# A nanobody against the Pseudomonas protease inhibitor Inh

Target, Inh: MASSLVLPSRESLAGQWQLSSSSSPARTCVLELAAQPPMLTGDLECATELLGERPSGWEPTPDGLWLFDQQGSGLVHLNRDGAGYSVSRQQGELTLGRKSRD

Starting nanobody (numbered sequentially, not by an antibody scheme): QVQLVESGGGLVQPGGSLRLSCAASGFTFSKHFMTWVRQAPGKGPEWIATITPNGSIYYADSTKGRFTISRDNAKNTLYLQMTSLKPEDTALYYCARSVVFRAAGEDLDYRGPGTQVTVSS

This is the structural model for those sequences.
């Protein structure tokens, strides 16, 4: 696939995000994406329920964002979708969006 | 124990082709980013290409269009097909496992010892 997509910096993506699934619409997981090292913190129990495996890290690519487990195994790739990320799975659409400033 | 062992390097004339292989063991190969990096004498390491677990492929501008990364998850093997080789492609080529996109140096989890590619008349 030819790509002119720009790789976003980890610093530009760092901060609070919300992970949700269309199959569990009442469940929203607030996560902190750290830039150095690229770690996930926050409600990892909630994220584990939505993902089926416990995430530990993240990494942007030109076309999306990967979540990884503690061993560095890829758990899910979410595609760019506006200001955030999403992917359609058999269990429903998984969405990672920025938490709005209060 | 993670092991990465490269092969397929050698001496080749300008314009020639080589296919590098990297045998992987000790981890779930199919679930990891795999990367080729090269290092010429007296230069820093240079990222060449990455293939992700879902099959997305990214190349450095310097080798785009001439090099092709691929993987065979059934054989736990990573490949780099190189064509139209130039003297400036002379380097030690090594495969690496990394969670950092475009990693070339200290950010690599593991790397192999490398295989030498020399492009010379």
């Amino acid at each position: 696939m030819a790509s002119s997509l720009v790789l976003p910096s980890r610093e530009s993506l760092a901060g609070q995000w919300q992970l949700s699934s269309s199959s569990s619409p009442a469940r929203t997981c607030v996560l902190e994406l750290a830039a150095q090292p690229p770690m996930l913190t926050g409600d990892l129990e909630c994220a584990t329920e939505l993902l089926g495996e416990r995430p530990s890290g993240w990494e942007p690519t030109p076309d999306g964002l990967w979540l990884f487990d503690q061993q560095g195994s890829g758990l899910v790739h979410l595609n760019r979708d506006g200001a955030g990320y999403s992917v359609s799975r058999q269990q429903g659409e998984l969405t990672l969006g920025r938490k709005s400033r209060d | 124990q993670v092991q990465l062992v490269e092969s397929g390097g050698g001496l080749v004339q300008p314009g020639g082709s080589l296919r590098l292989s990297c045998a992987a063991s000790g981890f779930t190969f199919s679930k990891h980013f795999m990367t080729w990096v090269r290092q010429a004498p007296g230069k820093g390491p240079e990222w060449i290409a990455t293939i992700t677990p879902n099959g997305s492929i990214y190349y450095a501008d310097s080798t785009k269009g001439r090099f092709t990364i691929s993987r065979d998850n059934a054989k736990n093997t990573l490949y780099l097909q190189m064509t139209s080789l130039k003297p400036e492609d002379t380097a030690l080529y090594y495969c690496a496992r990394s969670v950092v996109f475009r990693a070339a140096g200290e950010d690599l989890d593991y790397r192999g010892p490398g295989t030498q590619v020399t492009v010379s008349s």

Every structure and outcome here is a computed prediction, and none has been confirmed by experiment.

## The CDR loops and the target's Trp66 surface

Does R102G reduce the binder's predicted affinity for Inh? Yes, it does. Binder Arg102, in CDR3, has no steady contact with the target, yet with glycine the nanobody cannot be placed reliably. The contacts do not explain this, though glycine may make the loop too flexible.

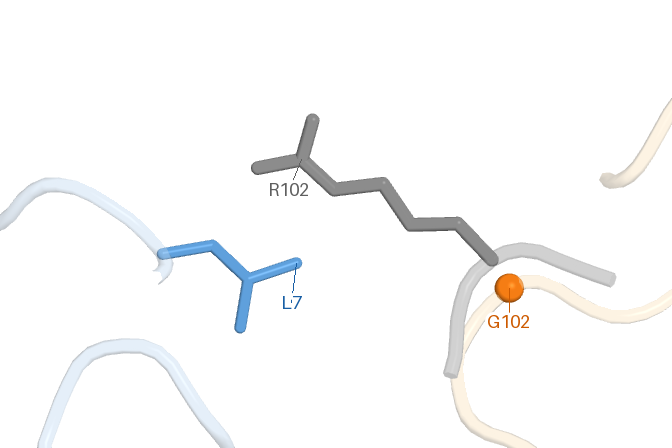
R102G near target Leu7, with the old side chain in gray, the new residue in orange and the target in blue. Throughout, dashed lines are the polar contacts of just the one model drawn; a bond that most other predictions lack is treated as absent in the text.

What does P53F do to the modelled strength of the complex? It weakens it. Binder Pro53, in CDR2, rests against target Trp66, while the phenylalanine variant has no well-defined binding mode. Proline's compact, rigid ring probably suits this turn better than a bulky aromatic group.

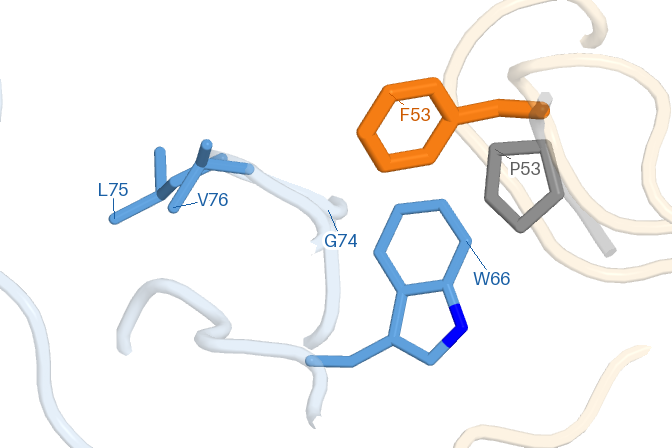
P53F with target Trp66, Gly74, Leu75 and Val76.

What happens to binding when the nanobody carries K31S, P53Y, V100Q and F101I? It is predicted to deteriorate sharply. In the incumbent, still the starting design, Lys31 touches target Ser73 and shares a backbone hydrogen bond with Gly74. Binder Pro53 meets target Trp66, and binder Val100 grazes target Arg10 and Glu59. Binder Phe101 lies against target Leu7, Glu59 and Pro62, its backbone hydrogen-bonding to Glu59. The variant's placement is uncertain, and no single mutation can be blamed.

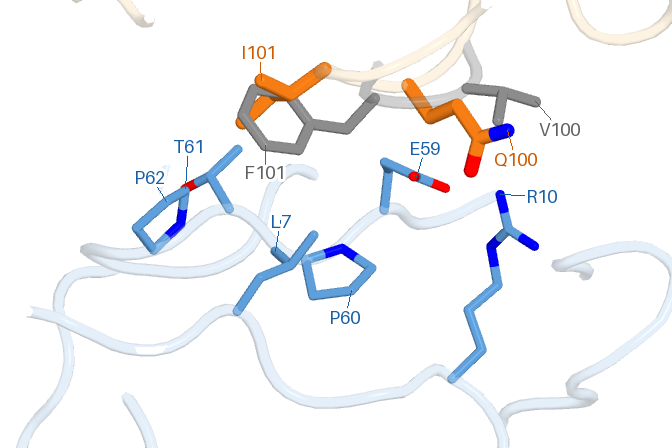
F101I and V100Q, overlaid on the incumbent's pose, with target Leu7, Arg10 and Glu59 to Pro62.

How is the effect of N54D, I57E, R102A and E106G best summarised? Greatly reduced predicted binding. Of these binder residues, only Asn54 has a steady partner, target Trp66, and the variant finds no dependable orientation. A negative charge beside that indole ring may be unfavorable, but the other three mutations also alter charge and could matter as much.

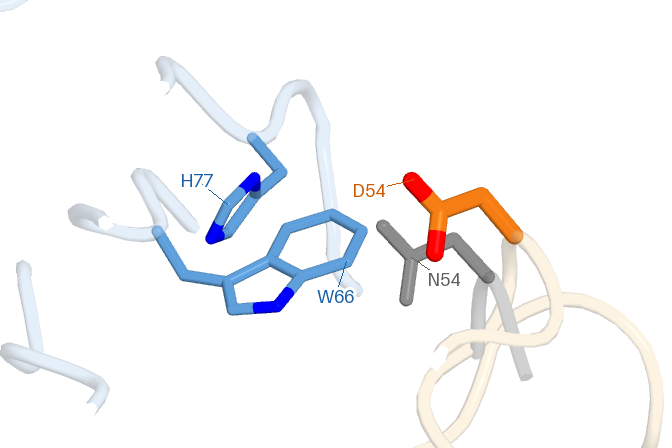
N54D with target Trp66 and His77.

Does F33Y reduce the expected affinity? Yes, severely. Binder Phe33, in CDR1, sits against target Trp66 and Phe68, two aromatic strand residues. Tyrosine adds only a hydroxyl, yet no convincing complex emerges. This patch may lack the room or the hydrogen-bond partner that a buried hydroxyl needs.

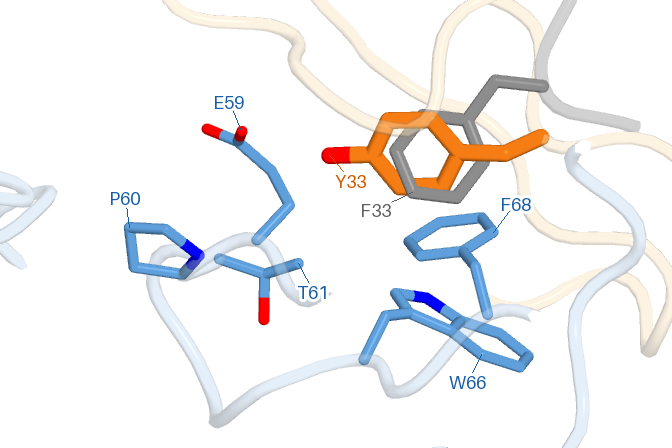
F33Y with target Glu59, Thr61, Trp66 and Phe68.

What do K31Y, F33Y, V100Y and R102L do to the computed strength of the complex? They weaken it greatly. Binder position 31 can no longer be placed against target Ser73 and Gly74, nor position 33 against Trp66 and Phe68. Binder Val100 and Arg102 have little or no contact to lose. Since F33Y is damaging alone, this variant says little about its companions.

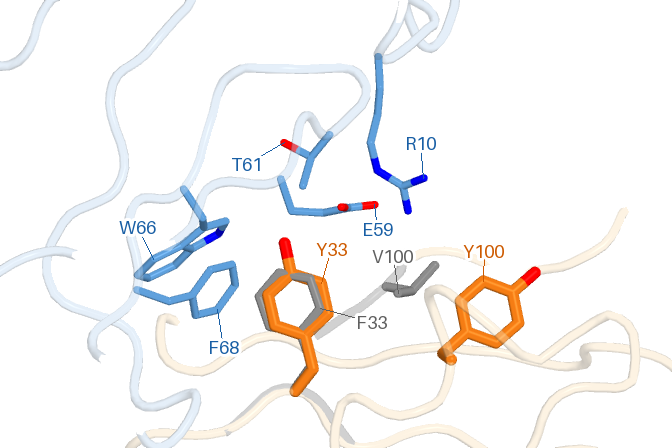
F33Y and V100Y, overlaid on the incumbent's pose, with target Arg10, Glu59, Trp66 and Phe68.

## CDR3 and its neighboring loops

What happens to binding when the nanobody carries V99T? It is predicted to improve, and this variant becomes the incumbent. Binder Thr99, in CDR3, meets target Phe68 and Gly72 just as valine does, so the contacts leave the gain unexplained. Threonine keeps the branched shape, and its hydroxyl may suit the nearby loop backbone.

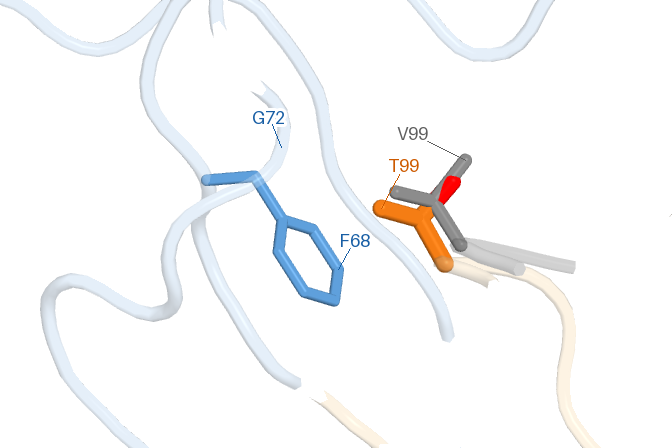
V99T with target Phe68 and Gly72.

What is the consequence of adding H32F, I57T, V100Y and F101L? Enhanced predicted binding, and all four are carried forward. Binder Phe32 trades histidine's hydrogen bond to the target Gln71 backbone for packing against that residue, while still touching Gly72 and Ser73. Binder Tyr100 lies against target Arg10 and Pro38, where valine only brushed Arg10 and Glu59. An aromatic face is a good partner for both arginine and proline.

Binder Leu101 keeps the contacts with target Leu7 and Glu59, including the hydrogen bond, and meets Thr61 instead of Pro62. Binder position 57 still has no steady partner. Elsewhere, binder Tyr58 gains target Thr61, and binder Arg102 gains target Leu7. The credit belongs to the set as a whole.

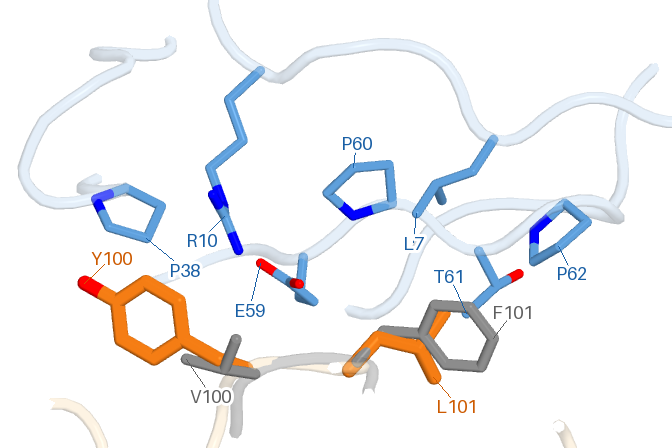
F101L and V100Y with target Leu7, Arg10, Pro38 and Glu59 to Pro62.

Does T52L reduce the predicted affinity? No, it stays about level, and the incumbent keeps Thr52. Either side chain at this CDR2 position touches target Trp66. Binder Phe33 picks up target Glu59, but the contacts just gained by binder Tyr58 and Arg102 disappear, so the changes may cancel.

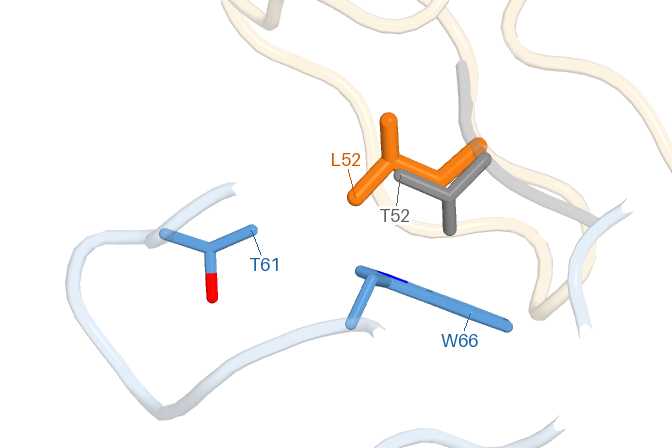
T52L with target Thr61 and Trp66.

What does the reversion L101F do to the modelled complex? It weakens it greatly. Binder Phe101 touches target Leu7, Glu59, Thr61 and also Pro62, but its backbone hydrogen bond to Glu59 is gone, and binder Arg102 leaves target Leu7. Phenylalanine makes that bond in the starting design, so the larger ring probably fits poorly only alongside the mutations adopted since.

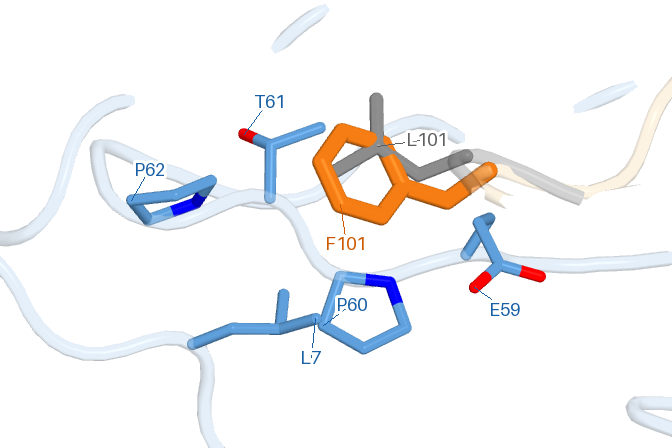
L101F with target Leu7 and Glu59 to Pro62.

## The target's aromatic pair and its Glu59 strand

What happens to binding when the nanobody carries F33H? It is expected to fall steeply. Binder Phe33 packs with target Trp66 and Phe68, whereas histidine leaves the complex poorly defined. Its ring is smaller and more polar, which suggests that aromatic character alone is not enough.

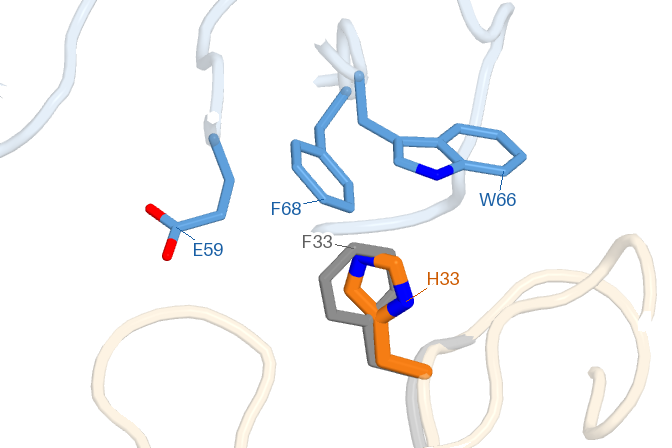
F33H, overlaid on the incumbent's pose, with target Glu59, Trp66 and Phe68.

How is the effect of K31T, F32T, F33I and Y58Q best summarised? Much reduced predicted binding. The binder loses the rings that cover target Gln71 to Ser73 (Phe32), Trp66 and Phe68 (Phe33), and Thr61 and Pro62 (Tyr58). Its hydrogen bonds from Tyr58 to target Asp63 and from the Lys31 backbone to target Gly74 are also at stake. No reliable arrangement remains, plausibly because so much aromatic surface goes at once, though the effects cannot be separated.

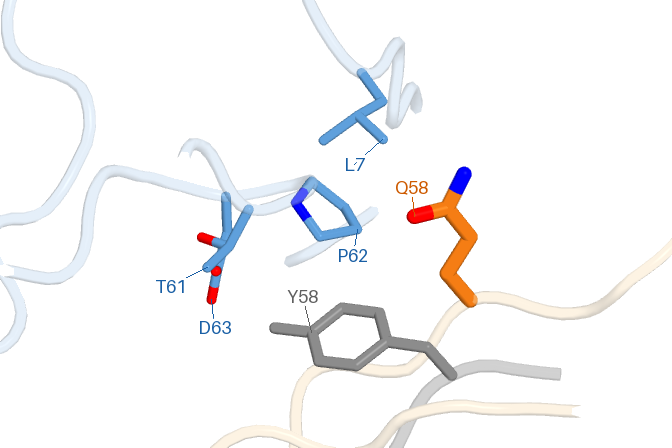
Y58Q with target Leu7, Thr61, Pro62 and Asp63.

Does F33T reduce the computed affinity? Yes, by a wide margin. Without the binder's phenyl ring against target Trp66 and Phe68, the nanobody has no settled position. Threonine is probably too short and too polar, consistent with tyrosine and histidine also faring badly here.

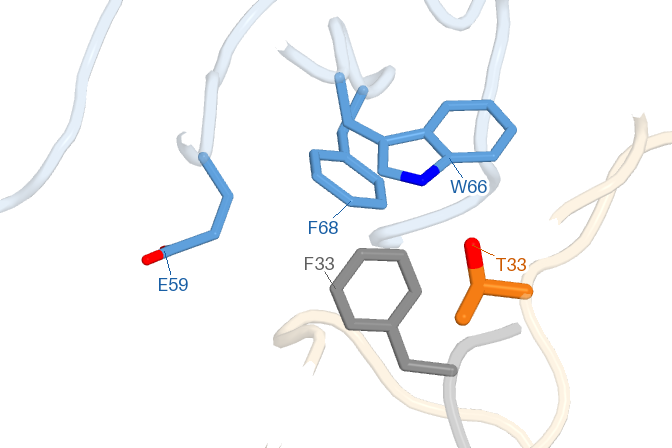
F33T with target Glu59, Trp66 and Phe68.

What does L101N do to the predicted strength of the complex? It weakens it drastically. Binder Leu101 nestles against target Leu7, Glu59 and Thr61, while the asparagine variant cannot be docked with any certainty. The two side chains are broadly similar in shape, so the site appears to need a nonpolar one.

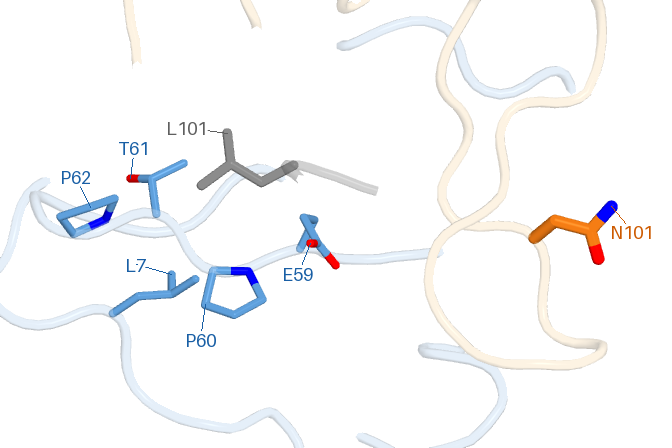
L101N, overlaid on the incumbent's pose, with target Leu7 and Glu59 to Pro62.

## The C-terminal side of CDR3

What happens to binding when the nanobody carries D109Q? It is predicted to improve, and the variant becomes the incumbent. Binder Asp109 has no lasting target contact, but Gln109 hydrogen-bonds to the backbone of target Gln71. Glutamine is longer and, unlike a carboxylate, can donate a hydrogen bond, which likely explains the gain.

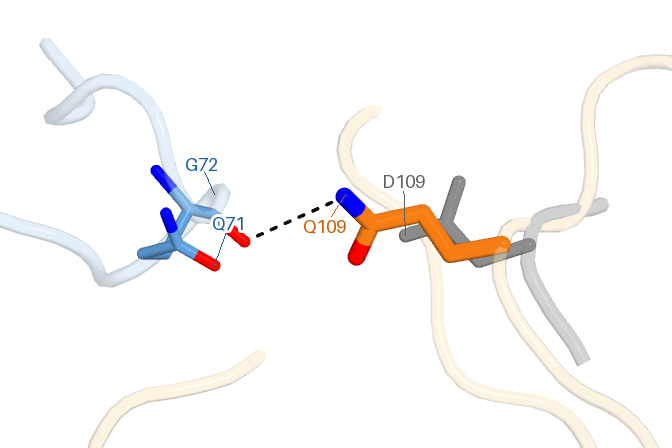
D109Q with target Gln71 and Gly72.

What is the consequence of E106D? Essentially unaltered predicted binding, so Glu106 stays. Neither residue at this binder position engages the target steadily, and shortening the side chain while keeping its charge presumably disturbs little.

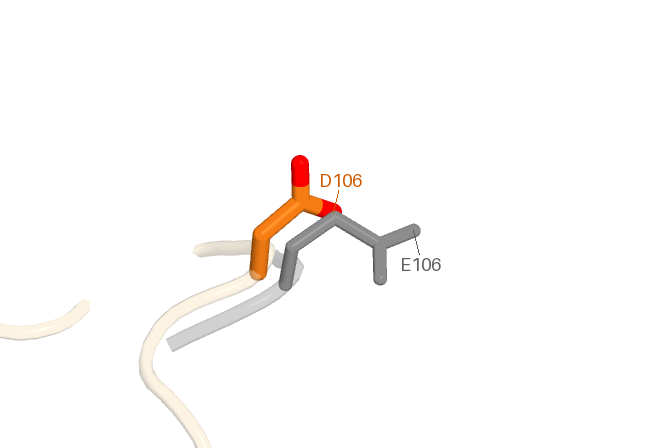
E106D, with no target residue close enough to be drawn.

## The whole interface

The best design carries H32F, I57T, V99T, V100Y, F101L and D109Q. Its interface is modelled with confidence, and it is predicted to bind far better than the starting nanobody.

Its sequence: QVQLVESGGGLVQPGGSLRLSCAASGFTFSKFFMTWVRQAPGKGPEWIATITPNGSTYYADSTKGRFTISRDNAKNTLYLQMTSLKPEDTALYYCARSTYLRAAGEDLQYRGPGTQVTVSS

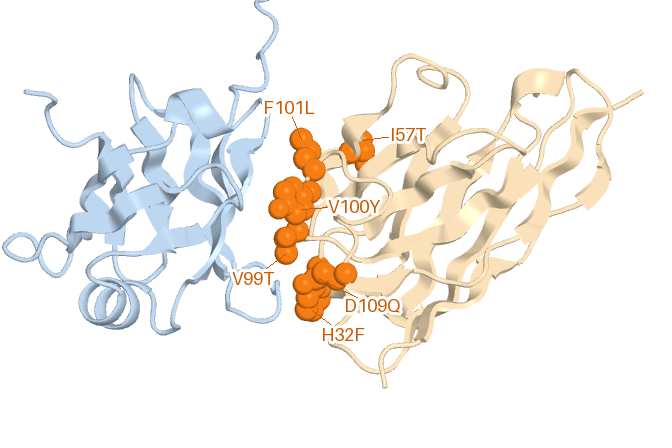
The final complex, with Inh in pale blue, the nanobody in pale orange and the side chains that differ from the start as orange spheres.

What does Inh want from a binder? The predictions favor two nonpolar anchors: binder Phe33 against target Trp66 and Phe68, and binder Leu101 against target Leu7 and Thr61, with its backbone bonded to Glu59. Beside the target's Gln71 to Gly74 loop, they favor a small polar threonine at binder position 99 and a hydrogen-bonding glutamine at 109. In the best design, binder Phe32 also covers that loop, while Arg97 and the Lys31 backbone hydrogen-bond to it.

Binder Thr52, Pro53 and Asn54 gather around target Trp66. Binder Tyr58 meets target Thr61 to Asp63, and binder Tyr100 meets target Arg10 and Pro38, though neither tyrosine is tested alone.

The predictions disfavor polar or smaller replacements at binder position 33, a bulky ring at 53, glycine at 102, and asparagine at 101, as well as phenylalanine at 101 once the surrounding mutations are in place.